# A nanobody against a DUF1878 protein from Priestia

A helical glutamate sat among isoleucines at this site, placing a negative charge beside a nonpolar patch. The target was the DUF1878 domain-containing protein from Priestia, possibly a single domain of it, and the binder was a nanobody. All structures and binding outcomes here were computed, and none was measured.

Target sequence: MDEQLLKRLDLIEYRQELLFRNDNFSRFIFQNNITRQQEEEIKELLESLAERLENNVLISKNSYETKFYEICPQSKYLYHDAENIIKSLCEDGQYIEVFIALYGGDSLKHKDYIDKLIKNNAVI

Starting nanobody: QVQLVESGGGLAQAGGSLRLSCAASGRGASKYNMAWFRQPPGKEREFVAAGFFRVGETYYADSVKGRFTISRDNAKNTVYLQMNSLKPEDTAVYYCAAMRPGLSFPPEQYAYWGQGTQVTVSS

Structure prediction before any mutation:
């Protein structure tokens, strides 16, 4: 069995899974050619940041972005991918506090975005 | 597991002030971020203010910016809403809500709600 063929079939199957999920995060994953392994590593990174916040341990934008681009080197040539992937999760209601901790104090643009994000996720 | 009790509502004149309190108790109550919502008569519940106190950030609905302030007393596990320059349009039942730490999908981000406190502002 050709090992390259099996890897290509696995990738196609994964991208079909992403299309079926059709949430904002899965669309970002699909559009930016992020692999299944990279997705898992990104989720582990974000989960570790959320756990640090729960335990009152400092998290930083620079540390996060460094680790993100180690996981996804293909994104180094695409502006704001580290920020945009968290935004894709926040728009589905996930990791909002992590985003605020990393980006929330920086600019009026981020404050306006977070205002809208909170309002959209405040509906019961 | 977490219980929220609002207090401090009542009658106010336009231009006046009130301070609402939300006491949180129960297992893990200190981990939640807090928000205030209100339900005006005959209208749907709407967002008022949110406090992400671990990270030092607060957010407000446009209609209350500059007039209302959300704050927290960590020692008492109590969140406040200071309401200044009150208007008749601020008349509503005010609810506090506990927001999950951001590990779940909406609407589960607001895991617990208080029973509400009435605020009435006369002209």
């Amino acid at each position: 069995m050709d090992e390259q063929l099996l890897k290509r079939l696995d990738l196609i199957e994964y991208r079909q899974e992403l299309l079926f999920r059709n949430d904002n995060f899965s669309r970002f994953i699909f559009q930016n050619n992020i692999t299944r392994q990279q997705e898992e590593e990104i989720k582990e990174l974000l989960e570790s940041l959320a756990e640090r916040l729960e335990n009152n341990v400092l998290i930083s934008k620079n540390s996060y972005e460094t680790k993100f681009y180690e996981i996804c080197p293909q994104s180094k040539y695409l502006y704001h991918d580290a920020e945009n992937i968290i935004k894709s999760l926040c728009e589905d209601g996930q990791y909002i506090e992590v985003f605020i901790a990393l980006y929330g104090g920086d600019s009026l643009k981020h404050k306006d975005y977070i205002d809208k994000l909170i309002k959209n996720n405040a509906v019961i | 597991q977490v219980q929220l009790v609002e207090s401090g509502g009542g009658l106010a004149q336009a231009g006046g002030s009130l301070r609402l309190s939300c006491a949180a108790s129960g297992r893990g109550a200190s981990k939640y971020n807090m928000a205030w919502f209100r339900q005006p008569p005959g209208k749907e519940r709407e967002f008022v203010a949110a406090g992400f106190f671990r990270v030092g950030e607060t957010y407000y609905a446009d209609s209350v910016k500059g007039r209302f302030t959300i704050s927290r007393d960590n020692a008492k596990n109590t969140v406040y809403l200071q309401m200044n320059s009150l208007k008749p349009e601020d008349t509503a039942v005010y609810y506090c809500a506990a927001m999950r730490p951001g590990l779940s999908f909406p609407p589960e981000q607001y895991a617990y709600w208080g029973q509400g406190t009435q605020v009435t502002v006369s002209s």

Residues are numbered sequentially along each chain, without an antibody scheme. At the start, the target's glutamate, E97, met the nanobody's N33 in CDR1 and F52 and R54 in CDR2. The nanobody's framework lay over target I118, K119 and A122, while CDR3 reached target E54 and Y95.

## Around target E97

Round 1 combined F52N in CDR2 with P101Y in CDR3, and was expected to hurt binding. Binder F52 had rested against target I96, E97, I100 and I118, and binder P101 against target E54. The variant could not be placed reliably. Asparagine would cover isoleucines poorly and tyrosine might crowd the helix, but the effects were not separated.

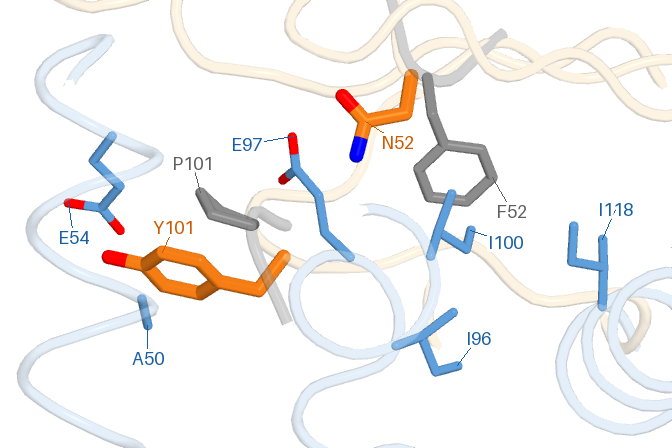
P101Y and F52N overlaid on the earlier pose near target E54, I96, E97, I100 and I118, with old side chains gray, new ones orange and target residues blue. The close-ups each come from a single predicted structure, whose polar contacts are dashed; the description keeps to bonds found in a majority of the models.

Round 2 tried N33D, F52M and, in CDR3, S104N, for a predicted loss. Again no dependable pose emerged. Binder N33 had hydrogen-bonded to target E97, which an aspartate would probably repel. Methionine removed the ring from the isoleucine patch, while binder S104 had only grazed target G93 and Q94. Any of these replacements could have contributed.

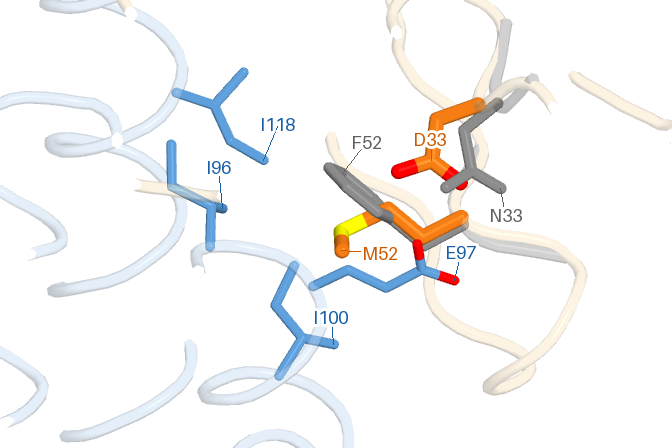
F52M and N33D overlaid on the earlier pose beside target I96, E97, I100 and I118.

## CDR3 along the target's loop and tail

Round 3 made P101A, L103A and F105M in CDR3, which together were expected to enhance affinity. Binder A101 kept proline's contact with target E54 and also reached E97. Binder position 103 stayed at the fringe near target Y95, and position 105 had no consistent partner before or after. Binder T58 lost its backbone hydrogen bond to target K111. Less bulk and more flexibility may have let the loop settle. All three replacements were carried forward.

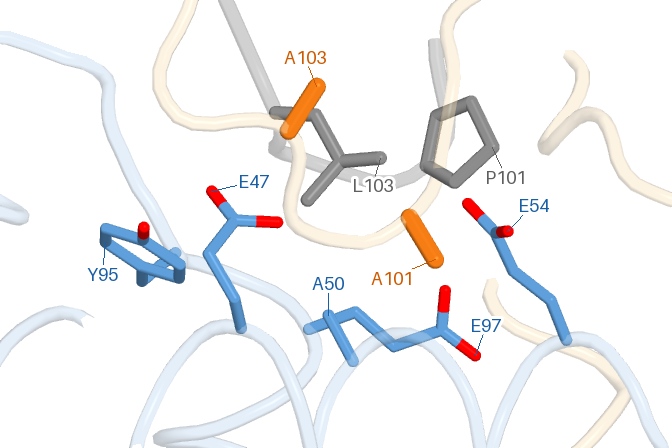
P101A and L103A with target E47, A50, E54, Y95 and E97.

In round 4, P106R and P107L, further along CDR3, brought a predicted gain and were kept. Binder R106 came lightly against target D92 and N121, where proline had made no lasting contact, and L107 brushed target I124 as its predecessor had. Elsewhere, binder R54, V55 and A101 gained contact with target E54, E97 and A50, respectively. Arginine plausibly suited the acidic loop, though removing prolines could also have mattered.

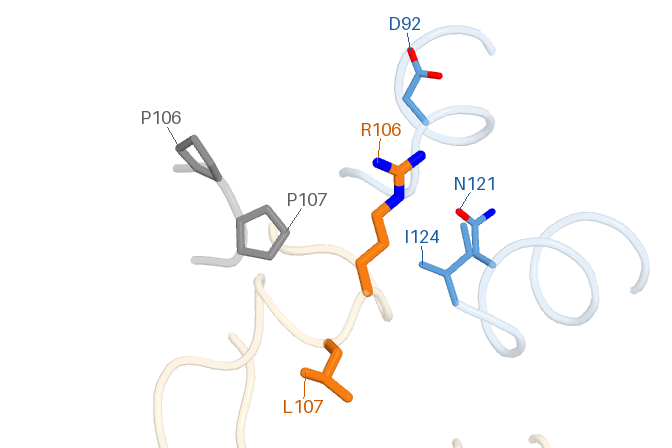
P106R and P107L near target D92, N121 and I124, with the old binder overlaid on the new pose.

## CDR1 and the edges of the site

Round 5 placed A29F in CDR1 and was expected to reduce affinity sharply. Neither side chain engaged the target consistently, yet the pose shifted. Binder R100 lost its salt bridge to target E54, and binder F47 and V55 left target A122 and E97. New contacts, including a salt bridge from binder K65 to target D115, apparently did not compensate. The effect seemed indirect.

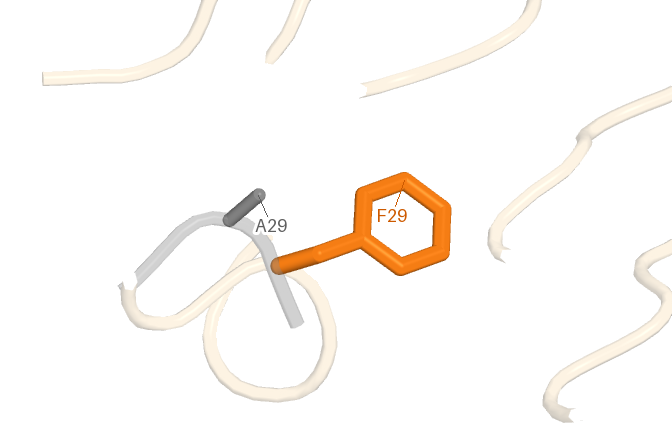
A29F with the old binder overlaid on the new pose and no target residue near enough to draw.

Round 6 paired N33A with S104T, for a large predicted loss. Binder A33 could not make asparagine's hydrogen bond to target E97. Binder S104 had sat against target G93, whereas the branched threonine only skimmed D92, G93 and Q94. Binder M105, which by then lay on target I118, lost that contact. This round alone could not assign the cause.

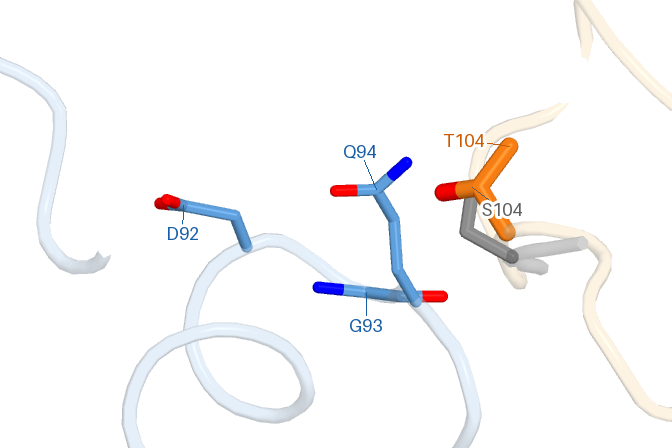
S104T beside target D92, G93 and Q94.

## From target E54 to the I118 patch

Round 7 introduced R100F, G102Y and S104G in CDR3, and was expected to hurt badly. No trustworthy pose was found. Binder R100 had formed a salt bridge with target E54, G102 a backbone-to-backbone hydrogen bond with target Y95, and S104 a contact with target G93. Phenylalanine removed the charge, and tyrosine may have lacked room where the backbones met.

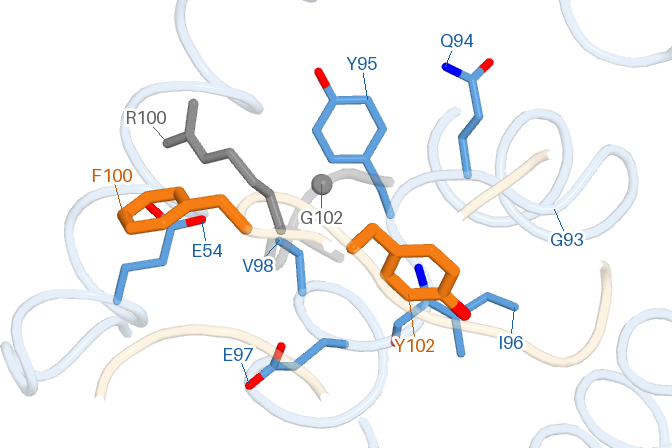
R100F and G102Y overlaid on the earlier pose near target E54, G93, Q94, Y95 and E97.

Round 8 restored two starting CDR3 residues with M105F and R106P, giving a large predicted loss. Binder F105 gave up methionine's hold on target I118 and only grazed G93 and Q94. Proline lost arginine's light contact with target D92 and N121, and binder V55 left target E97. A flexible chain may have reached the isoleucine more easily than a ring beside a proline.

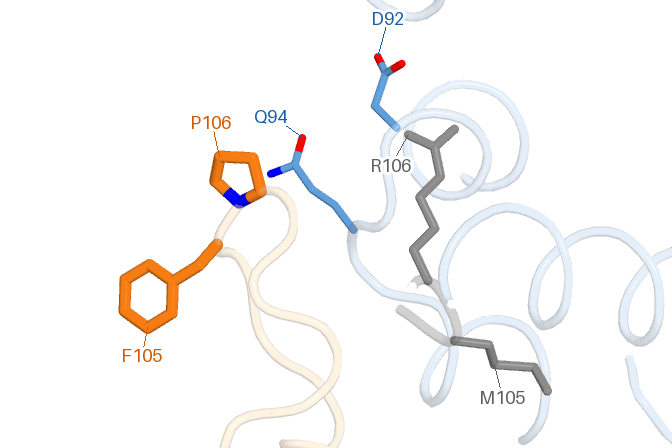
M105F and R106P near target D92 and Q94, with the old binder overlaid on the new pose.

In round 9, R100T and R106Y were expected to reduce affinity greatly. Neither new CDR3 residue found a regular partner. The salt bridge to target E54 disappeared, as did the approach to D92 and N121, and binder R54 and V55 lost their packing against target E54 and E97. Removing two positive charges probably suited this acidic surface poorly.

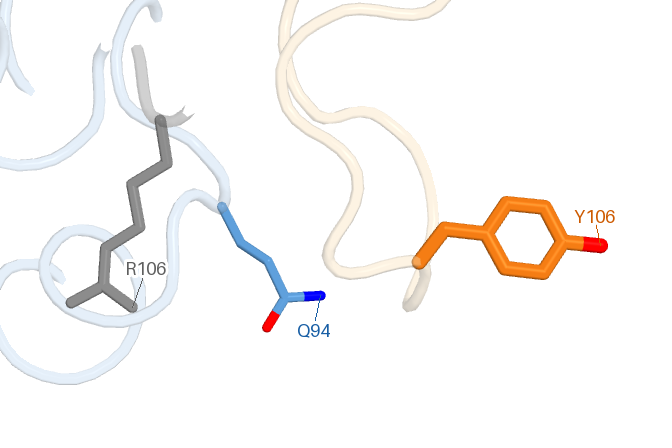
R106Y near target Q94, with the old binder overlaid on the new pose.

Round 10 combined R54N in CDR2 with M105L in CDR3, and the predicted loss was large. Binder R54 had lain along target L53 and E54, hydrogen-bonded to the L53 backbone and formed a salt bridge with E97. The shorter, neutral asparagine made only glancing contacts, and leucine lost methionine's contact with target I118. Binder A101 also lost its contact with target A50 and its backbone bond to E54, although G102 gained one to target E97. Both replacements plausibly lacked reach.

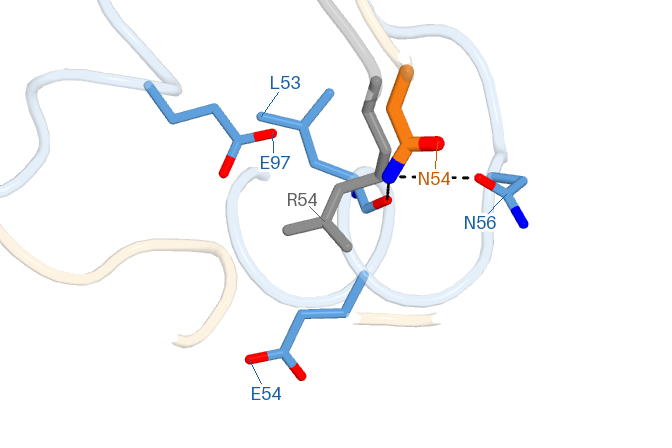
R54N with target L53, E54, N56 and E97.

Round 11 tested Y59W in CDR2 with S104H and R106H in CDR3, and was expected to hurt. The larger ring at binder position 59 kept target I118 but traded I114 for K119. Binder H104 hydrogen-bonded to the target's D92 backbone and lay against G93 and Q94, while H106 and M105 met target I124 and N121, respectively. These added contacts did not explain the loss, though giving up arginine's charge might have contributed.

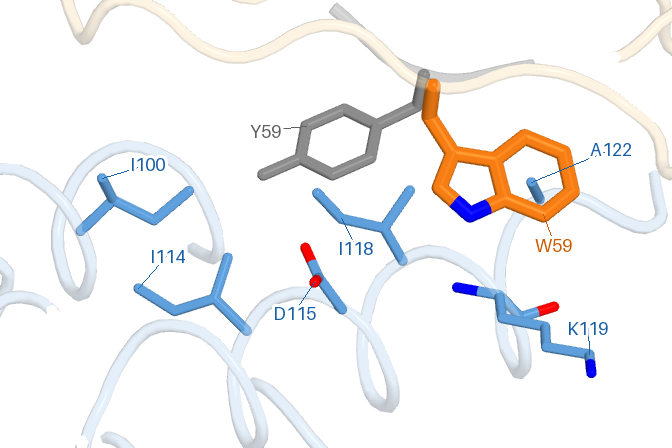
Y59W with target I100, I114, D115, I118, K119 and A122.

## The base of CDR3, CDR1 and the CDR2 flank

Round 12 made Q109G alone, late in CDR3, and was expected to help. Neither residue held a contact with the target. Binder R106 settled against target N121, while binder R54 lost its packing on target L53. Glycine may have allowed a better loop shape, although the contacts gave no direct explanation. The replacement joined the best design so far.

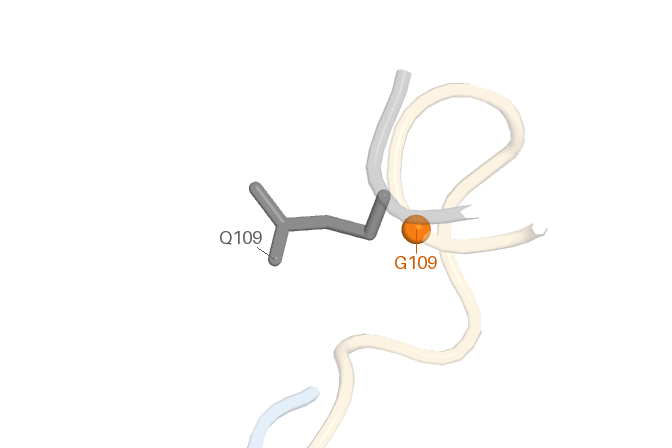
Q109G, with no target residue near enough to draw.

Round 13 brought A29F and N33A together in CDR1, with essentially no predicted change, and neither was kept. Binder F29 again had no lasting partner, and A33 lost the hydrogen bond to target E97. Binder V55 left E97, while binder E57 and Y59 gained contact with target I100 and K111. The penalty for A29F in round 5 thus appeared to depend on the surrounding sequence.

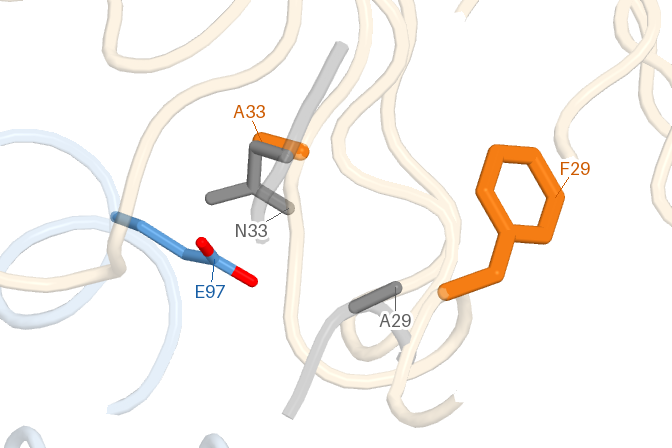
N33A and A29F, with target E97.

In round 14, N33A alone was expected to leave affinity about the same, and was not adopted. The hydrogen bond to target E97 again gave way to a faint contact, binder V55 left E97, and binder E57 met target I100. That bond therefore seemed dispensable here. This cast suspicion on S104T in round 6, although that round had preceded Q109G.

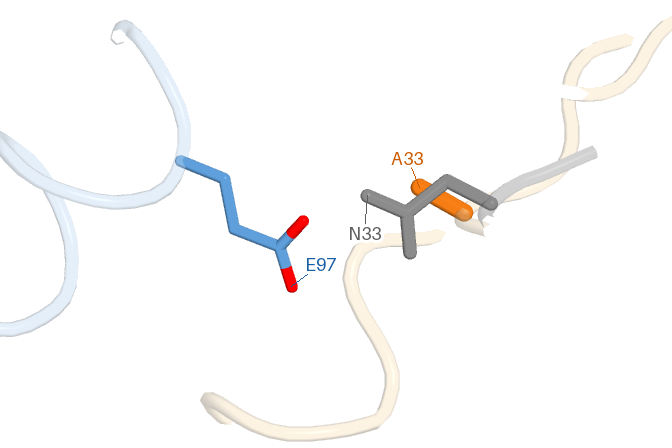
N33A beside target E97.

Round 15 paired E57S in CDR2 with M99K in CDR3, for a predicted gain, and both were carried forward. Binder S57 surrendered glutamate's salt bridge to target K111 and only brushed I100. Binder position 99 had no stable partner either way. Binder R54 returned to target L53, and binder G102 made its backbone bond with target Y95 again. Both replacements made the nanobody more positive, which may have suited the acidic site.

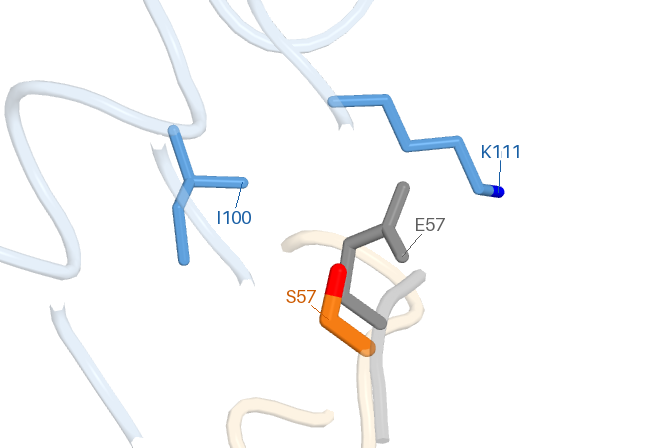
E57S with target I100 and K111.

## The CDR3 tip and its neighbours

Round 16 tried A101L and S104R in CDR3, and was expected to reduce affinity severely. Binder A101 had nestled against target A50 and E54, with a backbone hydrogen bond to E54. Leucine lost A50 and that bond, lying against L53, E54 and E97 instead. Binder position 104 moved from target G93 to Q94, and binder R106 lost a hydrogen bond to the target's E91 backbone. Binder V55 and R100 also lost packing. The added bulk probably displaced the loop, despite the extra positive charge.

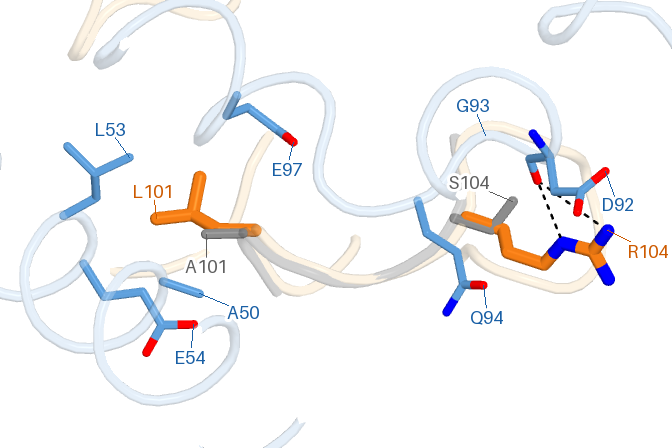
A101L and S104R with target A50, L53, E54, G93, Q94 and E97.

Round 17 made R100H and A101V, predicted to be roughly neutral, and the best design so far stayed unchanged. Binder H100 lost the salt bridge to target E54, but V101 preserved alanine's contacts and backbone bond. Binder R54 left target E54, while binder F52 gained target I96 and I100, and M105 gained N121. Valine evidently fitted, and the new packing may have offset the lost charge pair.

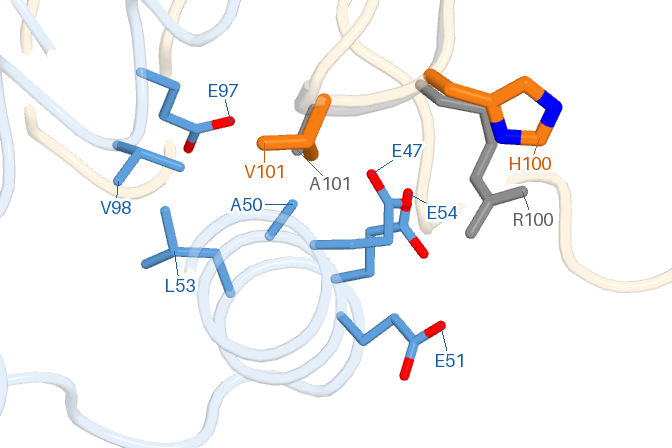
A101V and R100H with target A50, E51, L53, E54 and E97.

Round 18 combined F53W in CDR2 with A103G and M105F in CDR3, for a large predicted loss. Binder position 53 remained without a steady partner, and position 103 stayed marginal near target G93 and Y95. Binder F105 retained methionine's backbone bond to target G93 and its contacts with I96 and I118. However, binder G102 lost its bond to target Y95, and V55 left E97. A subtle change in loop shape was possible, but no single replacement could be blamed.

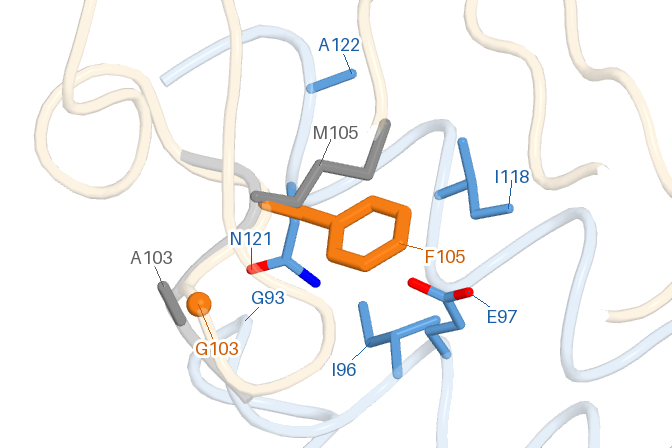
M105F and A103G with target G93, I96, E97, I118, N121 and A122.

## What the target wants

The best design overall came from round 15 and carried E57S, M99K, P101A, L103A, F105M, P106R, P107L and Q109G. Its interface was modelled with confidence, and it was expected to bind far better than the starting nanobody.

Final nanobody: QVQLVESGGGLAQAGGSLRLSCAASGRGASKYNMAWFRQPPGKEREFVAAGFFRVGSTYYADSVKGRFTISRDNAKNTVYLQMNSLKPEDTAVYYCAAKRAGASMRLEGYAYWGQGTQVTVSS

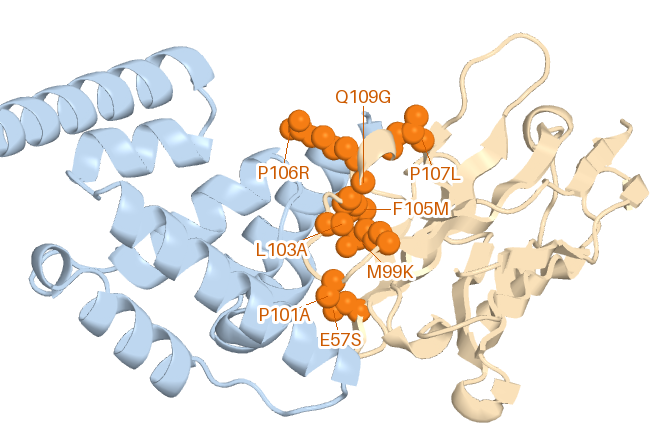
The final complex, with the target pale blue, the binder pale orange and side chains differing from the start as orange spheres.

The predictions favored long, positive side chains facing the target's acids. Binder R54 paired with target E97, and binder R100 with target E54, although histidine at position 100 was tolerated alongside A101V. Binder R106 ended with a salt bridge to target D92 and hydrogen bonds to N121 and the E91 backbone.

They also favored nonpolar cover for the hydrophobic patch. Binder F52, Y59 and M105 converged on target I118, with M105 also reaching I96. Binder V55 covered target I100 and A101, and framework F47 covered A122, near the salt bridge from binder D62 to target K119.

At the CDR3 tip, the predictions favored small residues: alanine or valine at binder position 101, glycine at 102 and serine at 104. These accompanied backbone bonds to target E54, Y95 and G93. Glycine at binder position 109 was expected to help indirectly, whereas the N33 hydrogen bond and the E57 salt bridge appeared expendable.

The changes to avoid, on these predictions, were bulk at binder positions 101, 102 and 104, and replacement of F52, R54, M105 or R106. Those changes were all tested in combinations, so the overall pattern is firmer than the case against any one of them.